The target is a DUF721 domain-containing protein from Gammaproteobacteria.

Target sequence: MRNNSGLTPINYCFDSKDNNLPRILKHAAYLRELDRKFQSKLPLALRGLCSIANIRENLLVVICYSQLEASKVRMHSRVILQIIQQDFKITAKKLKIIIESS

Starting binder sequence: SLERLKRFLDTPEFRRMAREAARRYLSDEEEEEEAAAALAAARSGLELLEALVYKGGFGGSPRFERMLDRGMRALAS

Here is the predicted structure of the unmutated complex.
């Protein structure tokens, strides 16, 4: 195991040895797990239509893979936000939909 | 494992894909400006990844994860 210890900068313009990579990956994994649990709470008709992409203050961001799916998700945005607030205690008042075509 | 990922993050391939993805998903106003500024200021692949995960709005995207997994596999072989 290689350790970059001993490189504590006197001035702060420096790549810290506190590498953020594990923390970044942990956050991404958290979002994936949150999405799995979120899908299980959705009404059956809404499952699989979107995936949680990110959560920002007051904003839930989801990804859909077609305009049709996005239209259905937008139509039920109140239910989606209600679930995330009530079942996951996440304060999200707005829903942003990103459409990712492959 | 993590060291291989760090090498992938500094490849031109990852940097091009990350910036292209950010432009595609950052089409809105004020929220986009903050994310775009963070992406423009990023100087390393790690900073780009951090900006994408926390600011870009696609940190949990399966496409993004597939890209990372593919890159790591390529570096492992």
């Amino acid at each position: 195991m290689r350790n970059n210890s001993g490189l504590t900068p006197i001035n702060y313009c420096f790549d810290s040895k506190d590498n953020n990579l594990p923390r970044i990956l942990k956050h991404a994994a958290y979002l994936r797990e949150l999405d799995r649990k979120f899908q299980s709470k959705l009404p059956l008709a809404l499952r699989g239509l979107c995936s949680i992409a990110n959560i920002r203050e007051n904003l839930l961001v989801v990804i859909c893979y077609s305009q049709l799916e996005a239209s259905k998700v937008r139509m039920h945005s109140r239910v989606i936000l209600q679930i995330i607030q009530q079942d996951f205690k996440i304060t999200a008042k707005k829903l942003k939909i990103i459409i990712e075509s492959s | 494992s993590l060291e291989r990922l760090k090498r992938f993050l500094d490849t031109p391939e990852f940097r091009r894909m990350a910036r292209e993805a950010a432009r595609r998903y950052l089409s809105d106003e004020e929220e986009e400006e903050e994310a775009a500024a963070a992406l423009a200021a990023a100087r390393s692949g790690l900073e780009l990844l951090e900006a994408l995960v926390y600011k870009g709005g696609f940190g949990g995207s399966p496409r993004f994860e597939r890209m990372l997994d593919r890159g790591m596999r390529a570096l492992a072989s």

Every structure and every change in binding described here is a computed prediction, not a measurement.

Q: In the first round, what does K6A do to a binder whose Lys6, in helix 1, rests against target Leu21?

A: Predicted binding is improved, and the variant becomes the template. Ala6 only grazes Leu21, and binder Arg24 loses a hydrogen bond to the target backbone, so the contacts do not explain the gain.

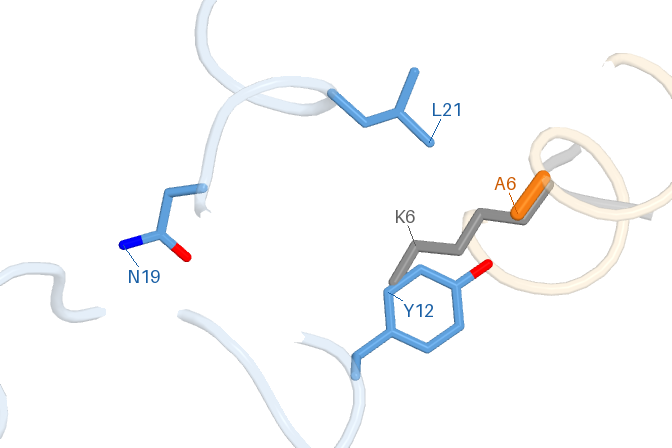
K6A near target Tyr12, Asn19 and Leu21, with the old side chain gray, the new one orange and target residues blue. Dashes in these pictures mark polar contacts in a single prediction; the text goes by what most predictions agree on, which may be fewer bonds.

Q: What about D28Q/E50L/E65S/L68M? Binder Glu50 forms a salt bridge with target Arg23, and Glu65 with target Arg32. Leu68 grazes target Leu25, while Asp28 has no steady partner.

A: The variant scores far below the template, with no reliable pose. Removing both salt bridges may be responsible, but no substitution is isolated.

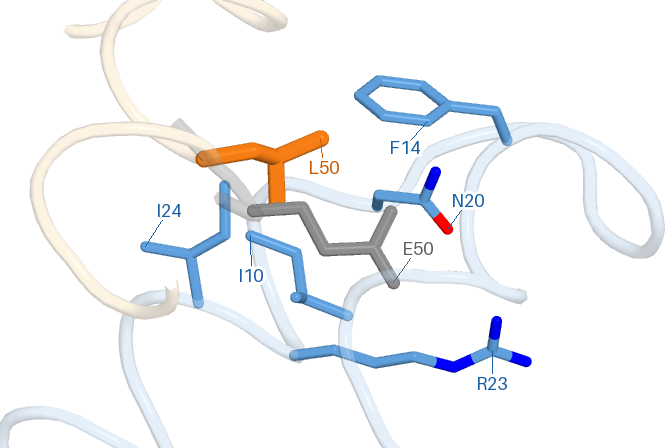
E50L near target Asn20, Arg23 and Ile24.

Q: Binder Leu2 lightly touches target Leu21, Pro22 and Leu25. How does L2I fare?

A: It is computed to be unfavorable. Ile2 packs against Leu21, but binder Leu46 loses target Ile24, so the altered branching may trade one contact for another.

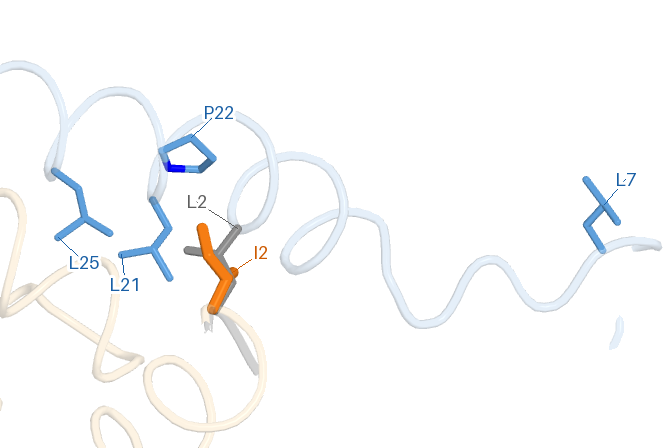
L2I near target Leu21, Pro22 and Leu25.

Q: In helix 2, binder Tyr25 lies against target Ile98. What follows from Y25L?

A: Predicted binding is reduced, and the pose becomes uncertain. A broad aromatic ring probably covers this strand surface better than leucine can.

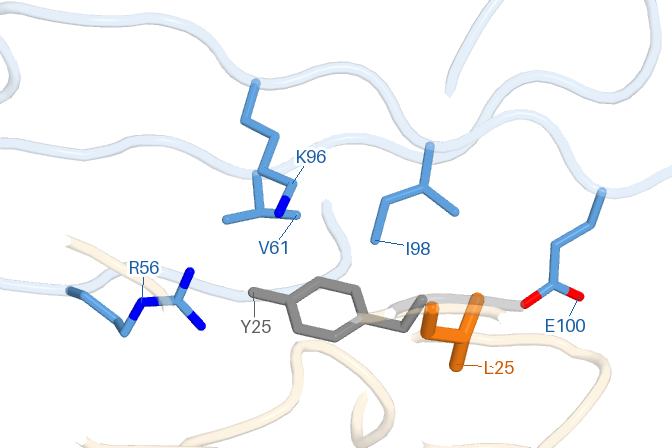
Y25L near target Lys96, Ile98 and Glu100.

Q: Binder Leu46, in helix 4, packs against target Leu21 and Ile24. What happens with L46Y?

A: The variant is predicted to bind far more weakly, and no dependable pose emerges. Tyrosine may be too bulky for a position so close to the target helix.

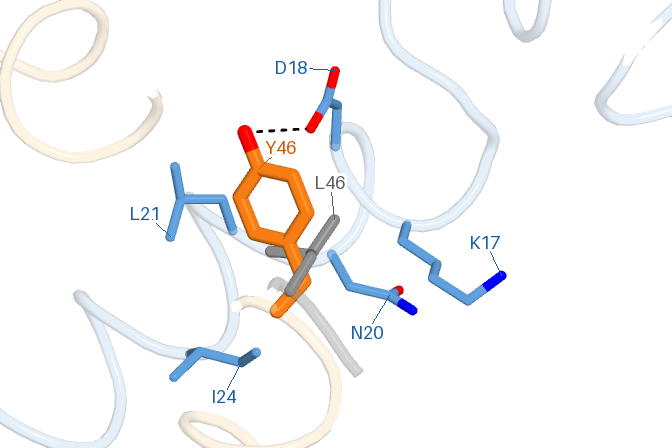
L46Y near target Asn20, Leu21 and Ile24.

Q: Next comes R24S/V53L/F58Y/E65P. Binder Val53 sits on target Ile24 and His27, and Glu65 pairs with target Arg32. Arg24 grazes target Glu100, and Phe58 grazes target Ala53 and Ile63. What is the result?

A: It scores far below the template and cannot be placed with confidence. Proline could disturb helix 5, or leucine could crowd the target helix; this round cannot tell which matters.

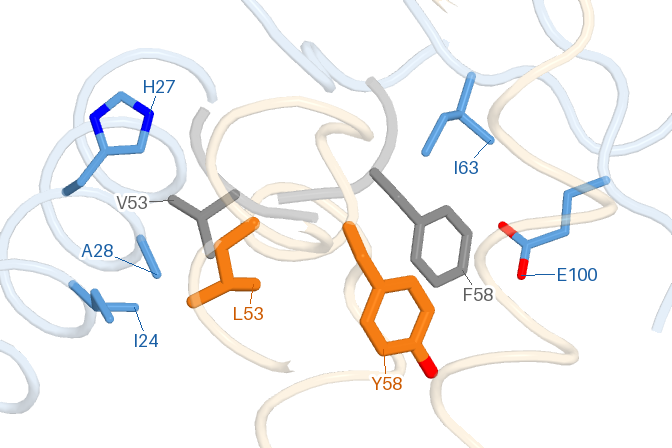
V53L and F58Y near target Ile24, His27 and Ile63.

Q: How does E3H/E32Q/Y54H/R63T compare? Binder Glu32 pairs with target Arg56 and Lys96. Tyr54 hydrogen-bonds to target Arg23 and covers Ile24 and His27, while Glu3 and Arg63 lack steady contacts.

A: The set is computed to be strongly unfavorable, leaving no trustworthy pose. Losing an acid and shrinking a hydrophobic ring are both plausible causes.

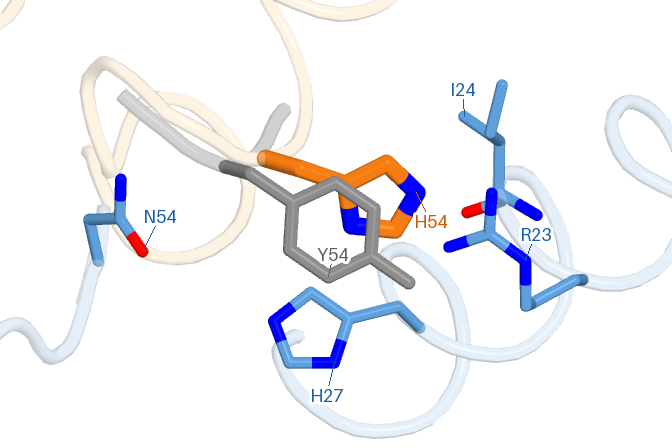
Y54H, laid onto the earlier design's pose, near target Arg23, Ile24 and His27.

Q: L2F/Y25W/L49Y/Y54F places aromatics at binder Leu2, which grazes target Leu21; Tyr25, on target Ile98; Leu49, on target Ile24; and Tyr54, on target Ile24 and His27. What changes?

A: Predicted binding is essentially unchanged, so the template stays. Binder Phe2 and Tyr49 both reach target Leu21 and Leu25, Trp25 keeps target Ile98, and Phe54 packs against target Arg23 instead of hydrogen-bonding to it. Wider contact alone need not bring a gain.

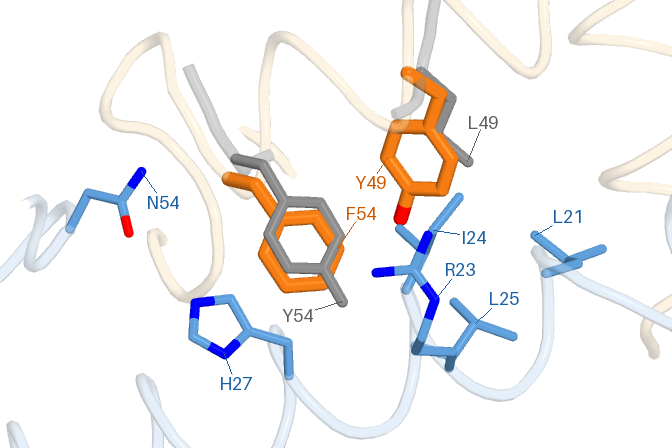
Y54F and L49Y near target Leu21, Arg23, Ile24, Leu25 and His27.

Q: What of D10E/Y54F/R63M/E65T? Binder Tyr54 contacts target Arg23, Ile24 and His27, and Glu65 pairs with target Arg32. Asp10 and Arg63 have no steady partners.

A: The variant scores above the template and replaces it. Binder Phe54 packs on the same target residues, and Thr65 only grazes target Arg32. The pose shifts: binder Phe64 meets target Ala28, and Glu31 pairs with target Arg56 as Glu32 loses its salt bridges. Better seating may explain the gain, and neither the Tyr54 hydroxyl nor the Glu65 charge appears essential.

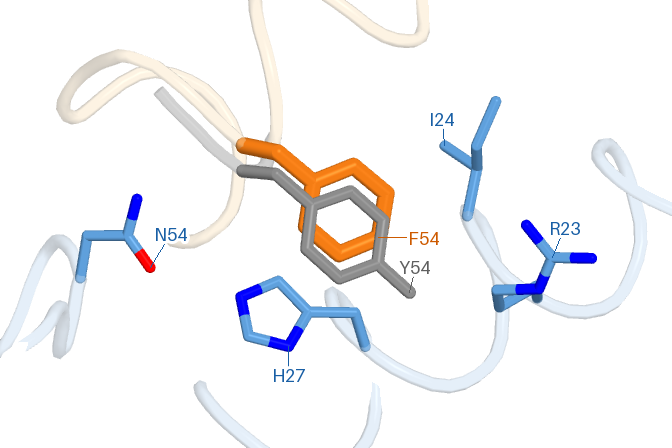
Y54F near target Arg23, Ile24 and His27.

Q: Binder Ala41, in helix 3, makes no steady contact with the target. What does A41R do?

A: Predicted binding is greatly improved, and this becomes the template. Arg41 has no steady contact either, though binder Pro62 now packs against target Tyr65. The effect may be indirect, and the contacts do not account for its size.

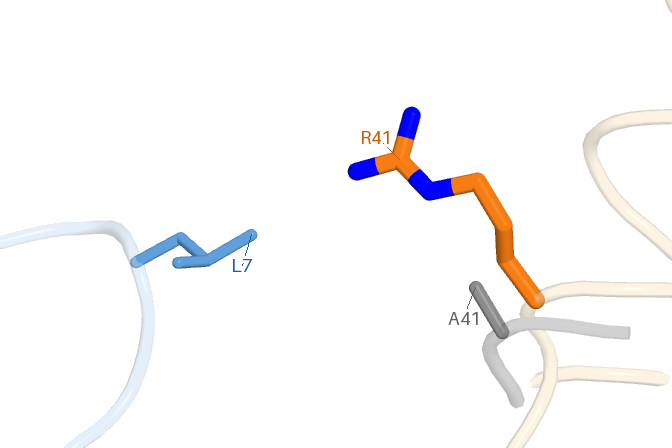
A41R with target Leu7.

Q: Consider R41P/L46R/G60F/T65S. Binder Leu46 touches target Leu21, Gly60 bonds backbone to backbone with target Ala53, Thr65 hydrogen-bonds to target Arg32, and Arg41 has no steady partner. What is the outcome?

A: The variant is predicted to bind far more weakly, without a reliable pose. A helical proline, a charge against leucine and a ring on a close-fitting loop could each be harmful.

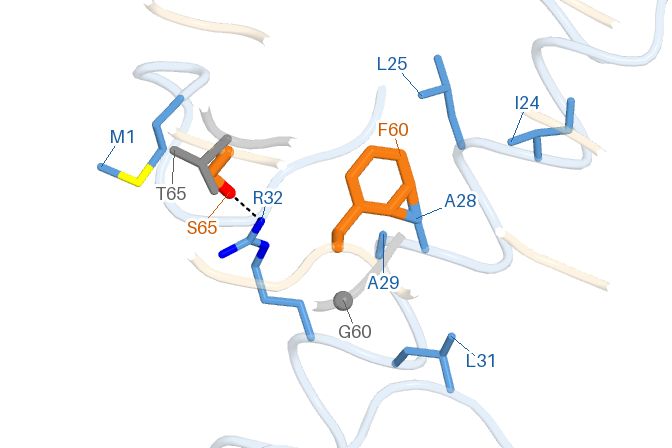
G60F and T65S near target Ala28, Leu31 and Arg32.

Q: And L5E/L49W/E50W/G59I? Binder Leu5 covers target Leu21 and Leu25, Leu49 touches target Ile24, Glu50 bonds to target Asn20 and Arg23, and Gly59 grazes target Ala28, Leu31 and Ala53.

A: It scores far below the template, with no convincing placement. Charge on a hydrophobic patch, a lost salt bridge and added bulk are all suspects.

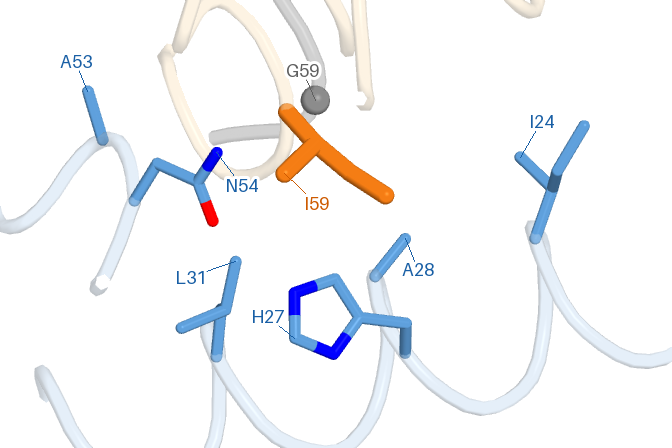
G59I near target Ala28, Leu31 and Ala53.

Q: In E32D/L46T/K55Y/A76P, binder Leu46 touches target Leu21, the Lys55 backbone bonds to target Arg56, and Glu32 and Ala76 have no steady contacts. How does it fare?

A: The set is computed to be favorable and is carried forward. Binder Asp32 forms salt bridges with target Arg56 and Lys96, Thr46 and Tyr55 keep the old contacts, and Leu9 reaches target Leu21. The new charge pairs may help, though credit cannot be assigned.

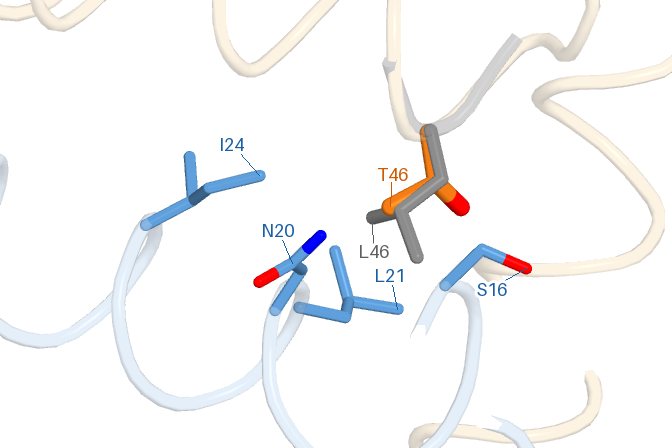
L46T near target Asn20, Leu21 and Ile24, with the old binder laid onto the new pose.

Q: What happens with L5V/E33P/R70I/L75A, where only binder Leu5 has steady contacts, with target Leu21 and Leu25?

A: The variant is predicted to bind more tightly and becomes the template. Binder Val5 keeps only target Leu21, while Glu31 gains a salt bridge to target Lys96. Pro33, at the start of helix 3, might steady the neighboring acidic loop.

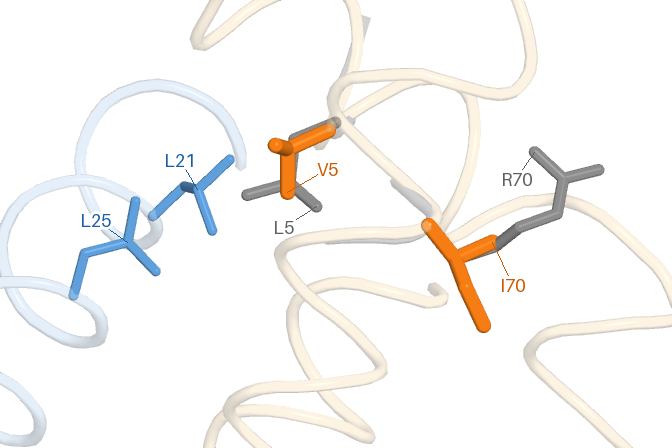
L5V and R70I with target Leu21 and Leu25.

Q: How about D32E/E34A/Y55I/G59R? Binder Asp32 pairs with target Arg56, which Glu34 grazes and the Tyr55 backbone also holds. The Gly59 backbone bonds to target Arg32.

A: Predicted binding is sharply reduced. Binder Arg59 pairs with target Asp35, and Glu32 with target Arg56 and Lys96. However, the pose shifts, parting binder Tyr25 from target Ile63, and Ser27 and Glu31 from target Lys96. The new salt bridges apparently cannot offset this displacement.

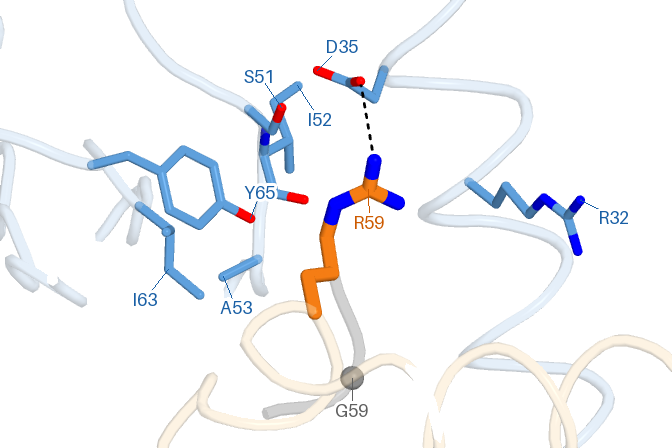
G59R near target Arg32, Asp35, Ile52 and Tyr65, with the old binder laid onto the new pose.

Q: The backbone of binder Gly56 hydrogen-bonds to target Asn54. What does G56S do?

A: Predicted binding is about the same, and the template is retained. Ser56 keeps the bond, suggesting room for a small side chain here.

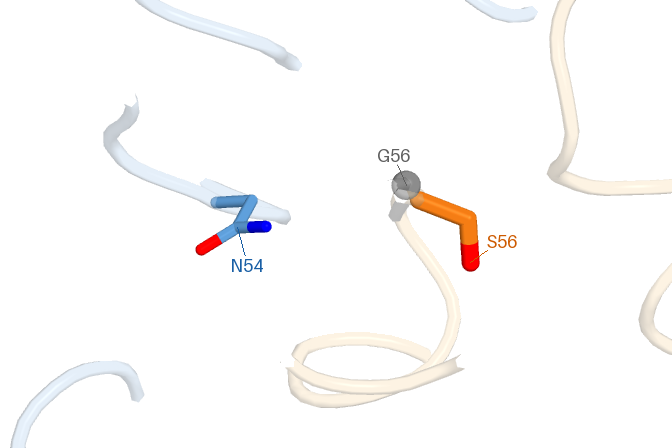
G56S beside target Asn54.

Q: Take V5A/E31D/E50Q/G57S. Binder Val5 touches target Leu21, Glu31 pairs with target Lys96, Glu50 pairs with target Arg23, and Gly57 grazes the target strands around Ala53 and Ile63. What results?

A: The set is computed to be strongly unfavorable. Binder Asp31 and Gln50 lose the salt bridges, Ala5 only skims target Leu21, and a shifted pose takes Tyr25 off target Ile63 and Glu100. Several weakened anchors probably add up.

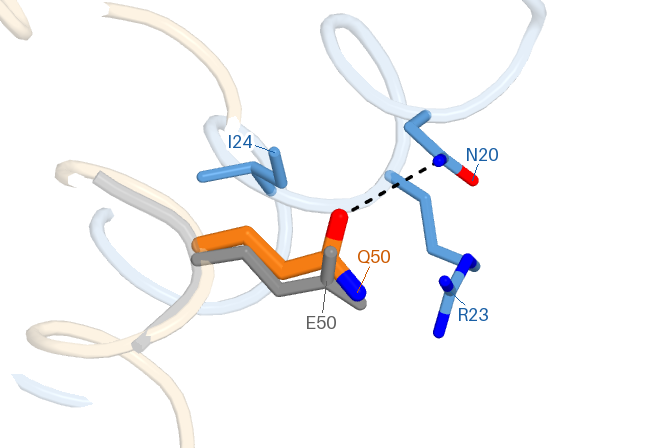
E50Q near target Asn20, Arg23 and Ile24, with the old binder laid onto the new pose.

Q: Where does L2I/L49V/Y55I/P62I lead? Binder Leu2, Leu49 and Pro62 pack against target Leu21, Ile24 and Tyr65 respectively, and the Tyr55 backbone bonds to target Arg56.

A: It scores far below the template. Binder Ile2 moves to target Pro22 and Ile62 loses target Tyr65, while Val49 and Ile55 keep their contacts. The pose shifts, again separating binder Tyr25 from target Ile63, and Ser27 and Glu31 from target Lys96, which may explain the loss.

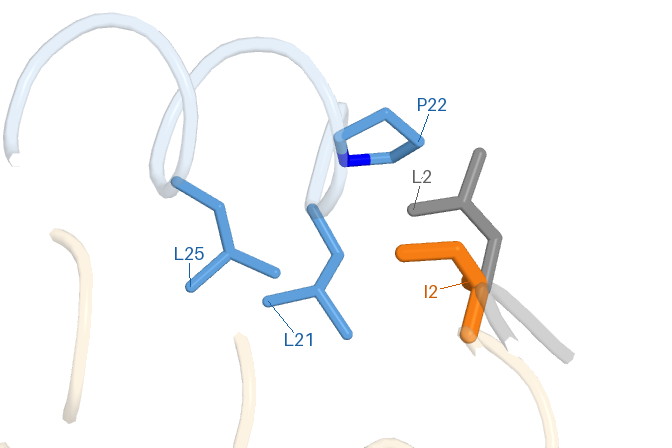
L2I near target Leu21, Pro22 and Leu25.

Q: Binder Gly59 bonds through its backbone to target Arg32. What does G59W do alone?

A: The variant is predicted to bind far more weakly. Trp59 packs against target Leu31, Arg32, Ile52 and Ala53, but the binder shifts, and its Arg24, Tyr25 and Ser27 lose target Glu100, Ile63 and Lys96 respectively. Bulk here probably levers the binder out of place, consistent with the isoleucine and arginine variants.

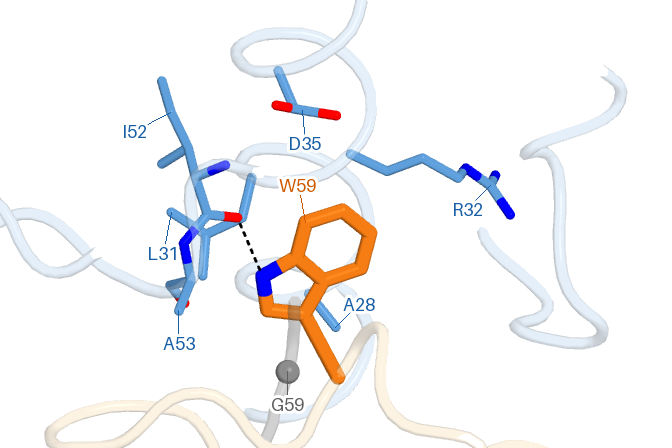
G59W near target Leu31, Arg32, Ile52 and Ala53.

The best design carries K6A, D10E/Y54F/R63M/E65T, A41R, E32D/L46T/K55Y/A76P and L5V/E33P/R70I/L75A. It scores far above the start, with a confidently predicted interface.

Final binder sequence: SLERVARFLETPEFRRMAREAARRYLSDEEEDPEAAAALARARSGTELLEALVFYGGFGGSPMFTRMLDIGMRAAPS

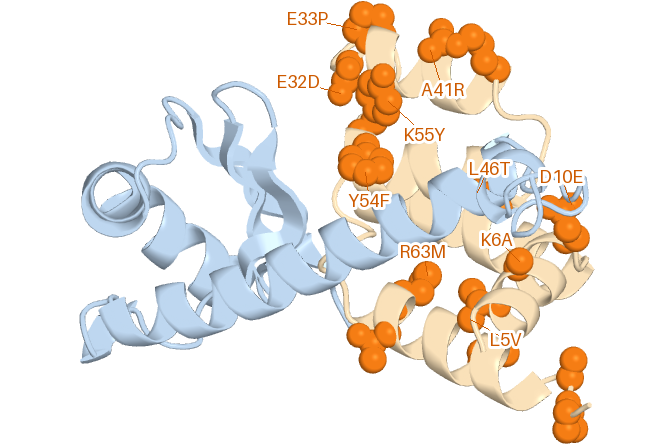
The final complex, with the target pale blue, the binder pale orange and side chains that differ from the start as orange spheres.

The predictions favor hydrophobic cover for the target helix. Binder Leu2, Val5, Leu9 and a compact residue at 46 surround target Leu21, while Leu49, Val53 and Phe54 cover target Ile24. On the target strands, they favor an aromatic at binder 25 over Ile63 and Ile98, and close backbone bonding from binder 53 to 60 with Ala53, Asn54 and Arg56.

The favored charge pairs are binder Glu50 with target Arg23, Glu31 with Lys96, Asp32 with Arg56, and Arg24 with Glu100, although none is tested alone. Arginine is strongly favored at binder 41 despite making no steady contact.

The clearest things to avoid in the binder are bulk at 59, tyrosine at 46, leucine at 25 and isoleucine at 2. Extra contacts are not favored when they cost the binder its hold on the target strands.